The target was a DUF504 domain-containing protein from Archaea.

Target sequence: MKNPKTARDTLLKIFWVMGSLSDVIIEILHRGAPGDVKRIRGEDIRRVGKHWLETYSSSDIPYHRVLRIYYKGKLVFSRLKDDIVVDINELLRKDSEDP

Starting minibinder sequence: GLTLAELIALLEADPDDPVEFYYLFVAAMEALDATFERLEREAGEEDLEAVARERSRVMDRLTEIHDRYGSRRGLTPSDLYRRAVERRRAAQ

Structure prediction before any mutation:
Amino acid sequence: MKNPKTARDTLLKIFWVMGSLSDVIIEILHRGAPGDVKRIRGEDIRRVGKHWLETYSSSDIPYHRVLRIYYKGKLVFSRLKDDIVVDINELLRKDSEDP
Amino acid sequence: GLTLAELIALLEADPDDPVEFYYLFVAAMEALDATFERLEREAGEEDLEAVARERSRVMDRLTEIHDRYGSRRGLTPSDLYRRAVERRRAAQ
């Protein structure tokens, strides 16, 4: 089984299996920040919508701006070809058994 | 094991047991991944966009099923997860 291909699918899978996004960090493209990246905590995500992430603290984030997703510090989604991505399905299987 | 279509039918039958629903839903997500991984491997390049659209449509359907199940029962995704963990630990 392979990682989901989209940022939305990745976040939905974590949400449905673990019941929350509290263990998630999302890196988005953000011009002017160091490295042009801004980090969003999973707790700031109000809803994983069809076309964008809705946040409590700022503007909605379209999925094409999501560069990386970390689950418990492990990279599980990336748009960048040189990144090494860990299989989210294995992480979720283990964590859903050992909460 | 059960096909994606069979799992969706079981989910839509609105099982009374939220723990059964949780594990059926996890199985459906796994079946979705397996089905579309195979379809993507078999598709010609001209068909890949159509395969992606179909995957998105099935994801939307699963989202609706999940939302409807929880709404009818006043259960959040966190509630479903917690109940599933509790059931598993009680069976050990």

All structures and binding effects here are computed predictions, and experiments might show something different.

The F25W/D33E variant ranked far worse than the starting design. In the binder's second helix, F25 had rested against target W16, and D33 had formed a salt bridge with target K13. With both side chains enlarged, the binder could not be placed reliably on the target. Each mutation preserved chemical character, so size or reach may have been the problem, at either position.

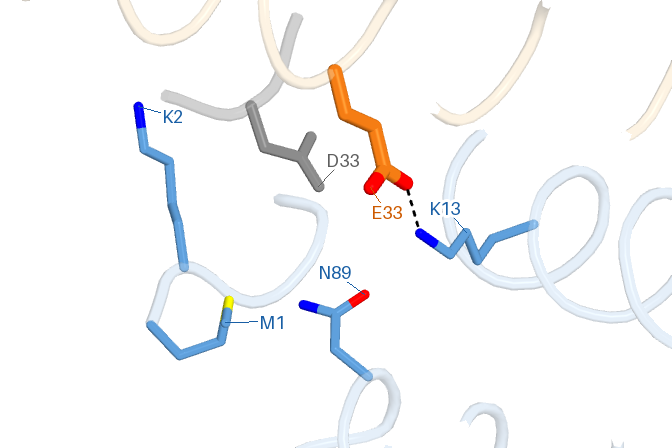
D33E is shown with target K13 and N89, with the old side chain in gray, the new one in orange and target residues in blue. Each close-up shows one of several predicted models, with close polar atoms joined by dashes; the text counts only contacts that most of the models share.

Y22W/S78H, also made from the starting design, was computed to be unfavorable. Tryptophan kept the tyrosine's hydrogen bond to the backbone of target V17 and also reached target S96. Histidine stayed against target G19, as serine had, and added a hydrogen bond between the two backbones. These apparent gains did not explain the result, and the start remained the running best.

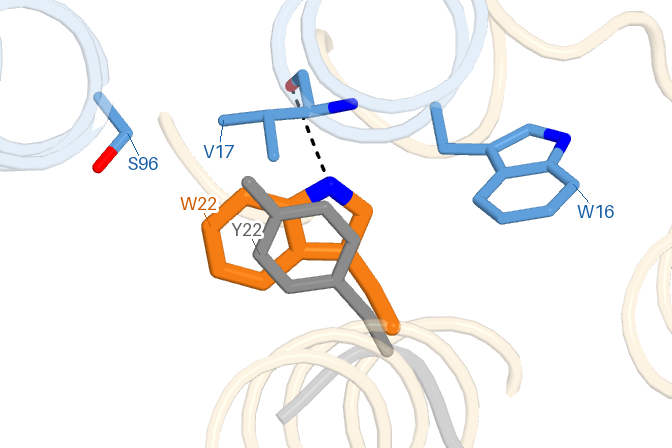
Y22W is shown beside target W16, V17 and S96.

S78A/Y81R was predicted to boost binding and became the running best. Both positions lay in helix 4, where alanine preserved the serine's contact with target G19. Binder Y81 had leaned on target M18 and P99, whereas arginine kept M18 and exchanged P99 for a hydrogen bond to the backbone of target D95. Arginine may have suited this site because its long stem can lie along a methionine while its tip donates to a backbone carbonyl, although its effect was not separated from the alanine's.

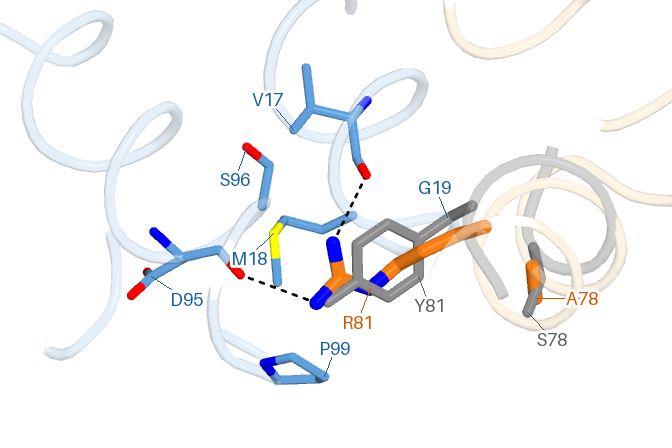
Y81R and S78A appear with target M18, G19, D95 and P99.

The pair R55K/R81H was expected to hurt, and neither mutation was kept. R55, in binder helix 3, had made a salt bridge with target D9, which the shorter lysine hardly reached. Histidine at 81 still touched target M18 and hydrogen-bonded to its backbone, but gave up the bond to target D95. Arginine's reach at one or both sites probably mattered more than relieving the like-charge approach of R55 to target K13, or gaining a backbone hydrogen bond between binder A78 and target G19.

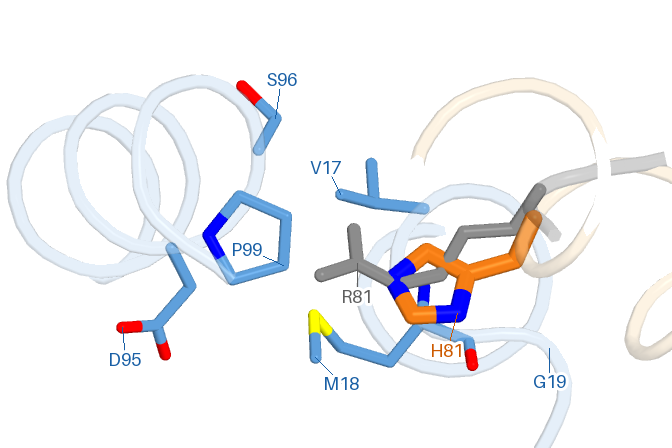
R81H is drawn with target M18, G19 and D95.

With D60T/P77E, predicted binding diminished sharply. Binder D60, in helix 3, had formed salt bridges with target R8 and K50, while P77, in helix 4, had nestled against target F15 and G19. The variant yielded no trustworthy bound structure. Threonine would have removed the charge that matched those basic residues, and glutamate would have brought bulk and charge next to an aromatic ring; either could have been costly.

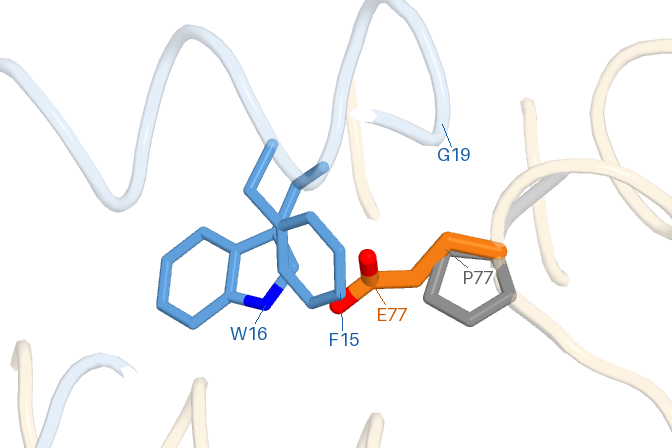
P77E, overlaid on the earlier design's pose, is shown with target F15, W16 and G19.

Y22L/T63W ranked far below the running best. Binder Y22 had hydrogen-bonded to the backbone of target V17, and T63, in helix 3, had sat against target W16. The new contacts could not be read, because the binder's placement was uncertain. A leucine side chain cannot form a hydrogen bond, and tryptophan may have been too large for the space that threonine occupied.

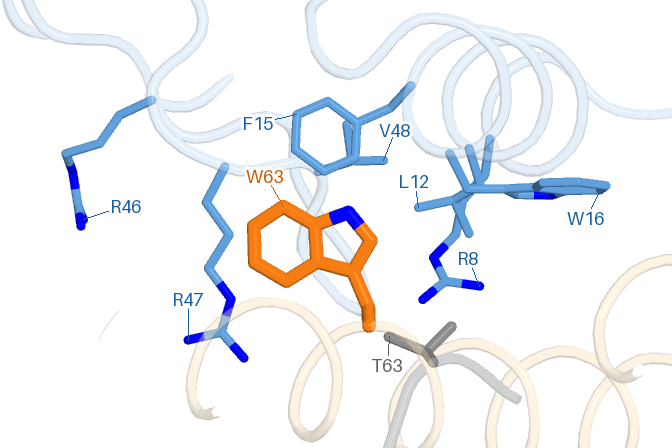
T63W is shown among target R8, L12, F15 and W16.

Combining Y22F/P77I was computed to be strongly unfavorable, and no dependable complex emerged. Phenylalanine kept the ring at 22 but lacked the hydroxyl that could bond to the backbone of target V17. Isoleucine put a branched side chain where the compact proline had met target F15 and G19. A lost polar anchor and crowding were both plausible causes.

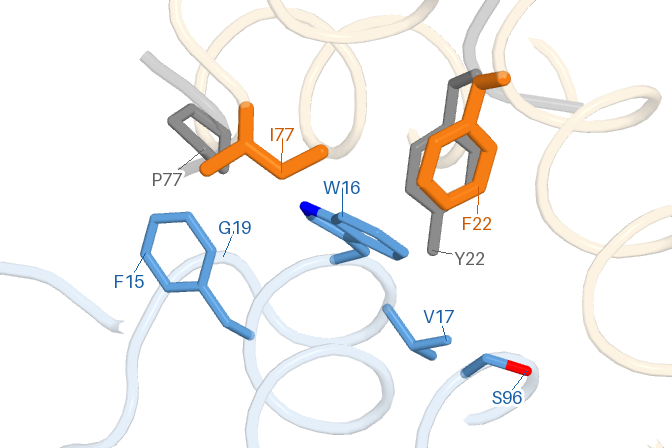
P77I and Y22F appear with target F15, V17, G19 and S96.

The L32Y/P77A variant ranked better, and its mutations joined S78A/Y81R in the running best. L32, in binder helix 2, had made no consistent contact with the target, whereas tyrosine lay against target D9 and hydrogen-bonded to it. Alanine at 77 retained the contact with target F15, though not that with G19, and binder R55 no longer sat close to the like charge of target K13. Tyrosine's length and hydroxyl may have recruited an idle position into the interface, but the small alanine could also have contributed.

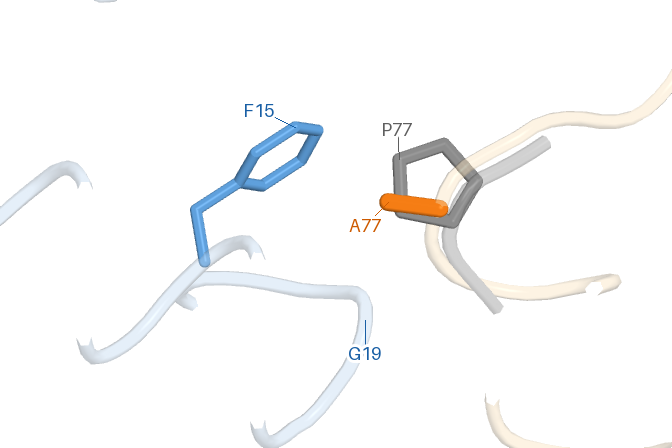
P77A is drawn beside target F15 and G19.

L62F/H66F left predicted binding about the same and was not carried forward. Both helix 3 positions faced target W16. Phenylalanine at 62 made fuller contact than the leucine, which had only grazed it, and phenylalanine at 66 lay against it as histidine had. This edge of the interface seemed to tolerate extra nonpolar surface without rewarding it.

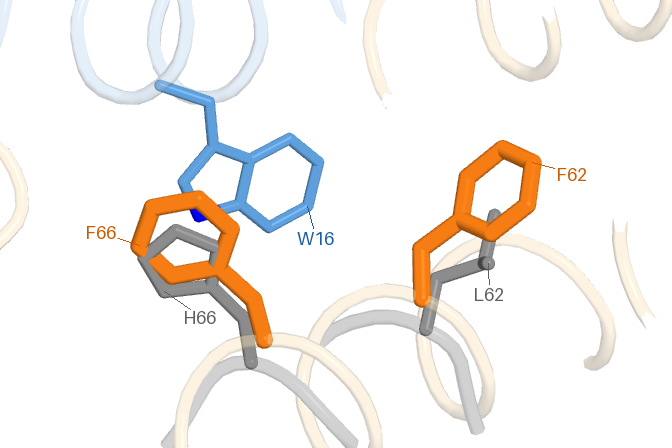
H66F and L62F are shown with target W16.

M59Y/D60W was expected to hurt considerably. M59, in binder helix 3, had fitted against target D9, L12 and W16; tyrosine gained a hydrogen bond to the D9 backbone but lost L12. Tryptophan at 60 touched target R8 and K50 without replacing the aspartate's salt bridges. Elsewhere, binder Y32 and R55 lost their polar links to target D9, and binder D33 lost a hydrogen bond to target N89. This spread suggested that the added bulk had disturbed the surrounding network.

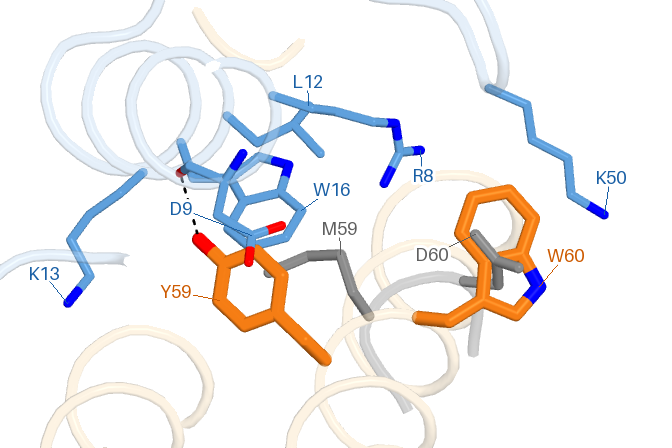
M59Y and D60W appear with target R8, D9, L12, W16 and K50.

For R41F/A77F, the computed effect was highly unfavorable. R41, in binder helix 2, had no lasting partner on the target, while A77 had touched target F15. The variant's binding arrangement was unresolved. A phenyl ring crowding the alanine's site was the more direct explanation, although an indirect effect of removing the charge at 41 could not be excluded.

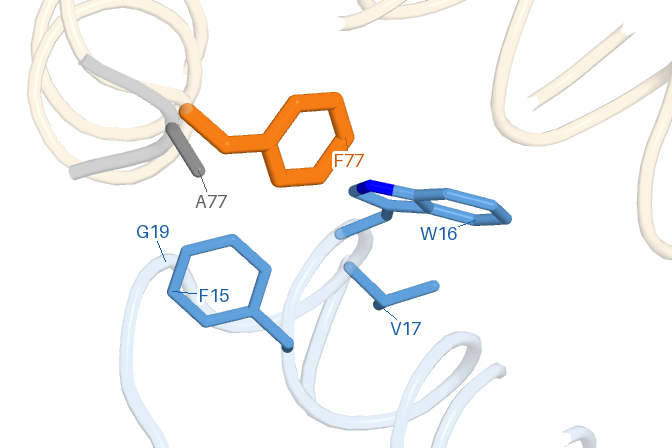
A77F, superimposed on the earlier design's pose, is drawn with target F15, W16 and G19.

Y22I/T63Y was predicted to diminish binding greatly. Binder Y22 had both touched target V17 and bonded to its backbone, and T63 had adjoined target W16, but their replacements could not be positioned with confidence. Like Y22L/T63W, this variant combined an aliphatic residue at 22 with a large aromatic at 63, so the lost hydrogen bond and possible crowding remained entangled.

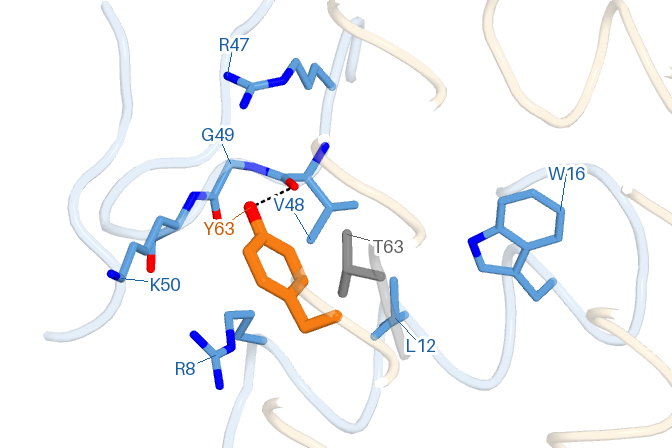
T63Y is shown among target R8, L12, W16 and K50.

D33S/V85M was expected to help and was added to the running best. Binder D33 had made a salt bridge with target K13 and a hydrogen bond with target N89; serine hydrogen-bonded to both. Methionine at 85, in helix 4, covered target P99 as valine had. Elsewhere, binder Y23 gained a hydrogen bond to the backbone of target S96, binder V26 met that same serine, and binder R81 bonded to the backbone of target V17. Together the mutations may have let helices 2 and 4 settle more closely against the target.

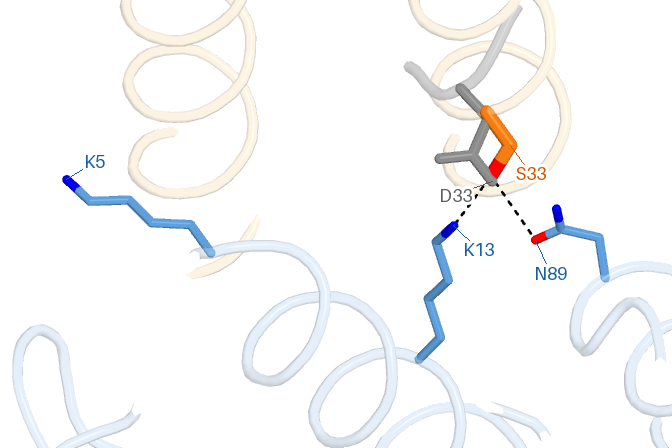
D33S is drawn with target K5, K13 and N89.

M29L/S33A ranked about level with the running best, which stayed as it was. Leucine at 29, in helix 2, reproduced the methionine's contacts with target K13 and W16. Alanine gave up the serine's hydrogen bonds to target K13 and N89 and only brushed those residues. The bonds therefore seemed dispensable, unless the leucine compensated for their loss.

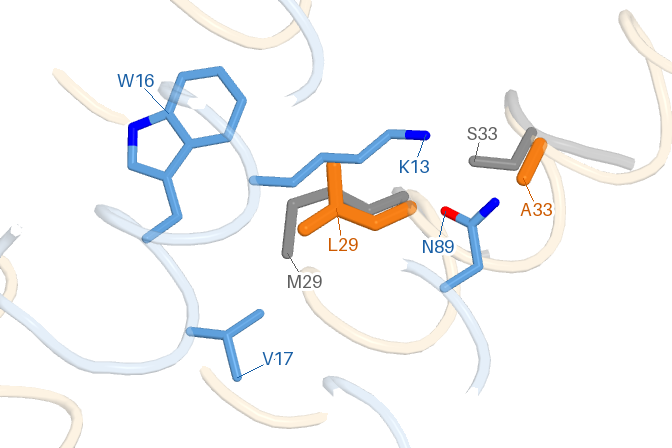
M29L and S33A appear with target K13, W16 and N89.

Introducing A77H/M85V made the design rank much worse. Binder A77 had been lying against target F15 and G19, and M85 against target P99, but the variant had no well-defined position on the target. Valine at 85 had been compatible with the interface in earlier designs, so suspicion fell mainly on histidine, another large side chain at 77.

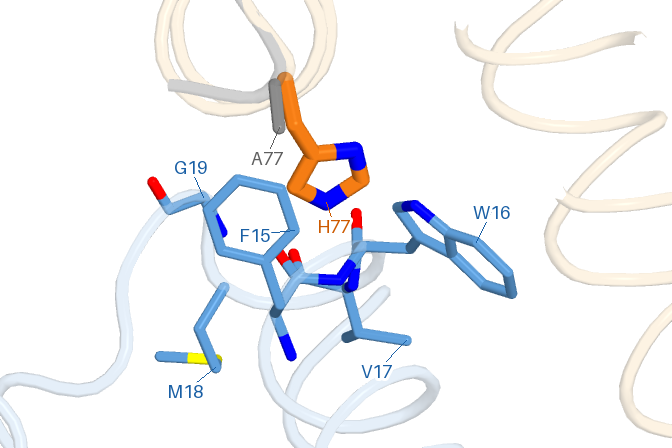
A77H, placed on the earlier design's pose, is shown with target F15, M18 and G19.

H66I/R89S was computed to be very unfavorable. Binder H66 had flanked target W16, and R89, in binder helix 4, had lain along target P99. No reliable model showed what their replacements did. Branched isoleucine may have matched the tryptophan less well than a flat ring, and serine was probably too short to reach the proline.

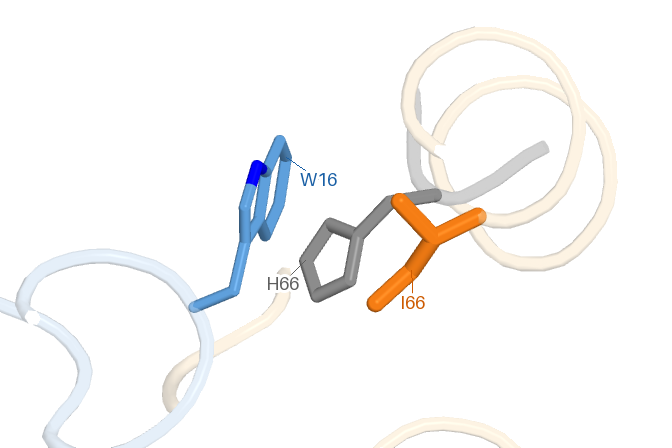
H66I is drawn beside target W16.

The F25N/M59R variant was predicted to diminish binding substantially. Asparagine scarcely met target W16, where phenylalanine had made solid contact. Arginine kept target L12 and formed a salt bridge with target D9, but lost W16 and approached the positive charge of target R8. Binder L62 moved against W16, while hydrogen bonds from binder Y23 to target S96 and from binder S33 to target N89 disappeared. The new charge pair apparently could not offset the repulsion and the loss of nonpolar cover around the tryptophan.

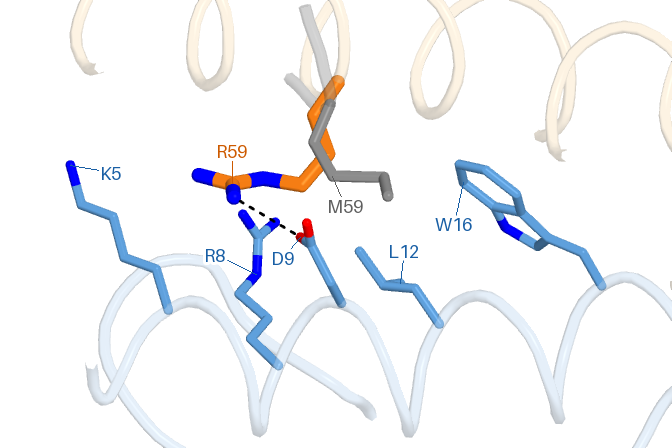
M59R is shown among target R8, D9, L12 and W16.

E37R/H66Q ranked far worse than the running best. E37, in binder helix 2, had hydrogen-bonded to target N89 while sitting near the like charge of target D87; arginine removed that mismatch but made only glancing contact with N89. Glutamine still touched target W16, as histidine had. Binder L62 and M85 gained contacts with target W16 and S96, respectively, while binder Y22 lost its packing against target V17. The missing hydrogen bond or the missing ring at 66 may have mattered, but the contacts did not clearly explain so large a drop.

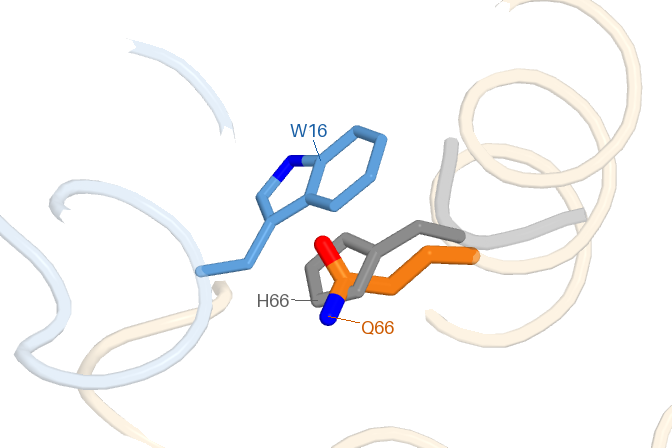
H66Q appears next to target W16.

The best design overall carried L32Y/D33S/P77A/S78A/Y81R/V85M. It ranked far better than the start, and its interface was predicted with confidence.

Final sequence: GLTLAELIALLEADPDDPVEFYYLFVAAMEAYSATFERLEREAGEEDLEAVARERSRVMDRLTEIHDRYGSRRGLTAADLRRRAMERRRAAQ

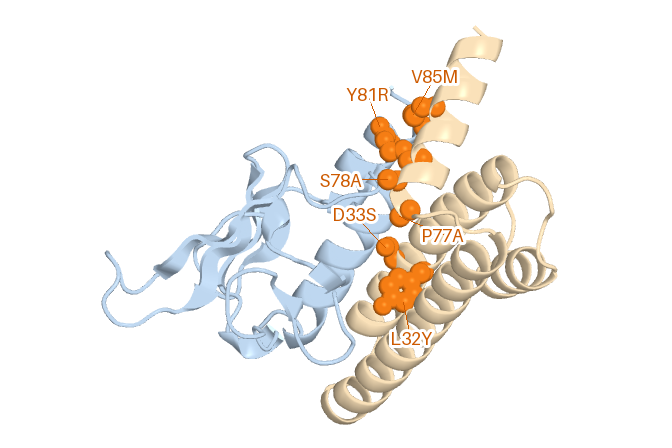
The whole final complex is shown with the target in pale blue, the binder in pale orange and the side chains that differ from the start as orange spheres.

The predictions favored a binder that surrounded target W16 with F25, M29, M59, T63 and H66. Because mutations came in pairs, the preferences at individual positions were inferences: phenylalanine at 25, methionine or leucine at 29, a flexible nonpolar chain at 59, a small residue at 63 and a flat ring at 66. Beside target F15 and G19, small side chains were favored at binder positions 77 and 78, with alanine at both in the best design.

Around that core, the favored binder met target D9 with Y32 and R55, matched target R8 and K50 with D60, and held a small neutral residue at 33. Its Y22, Y23, R81 and R88 supplied hydrogen bonds to the target backbone at V17 and near the C-terminus, while its long M85 and R89 side chains covered target P99. The predictions disfavored variants that added bulk at 63 or 77, placed large aromatics at 59 and 60, replaced Y22 or F25, removed the ring at 66, or gave up the salt bridges of R55 and D60.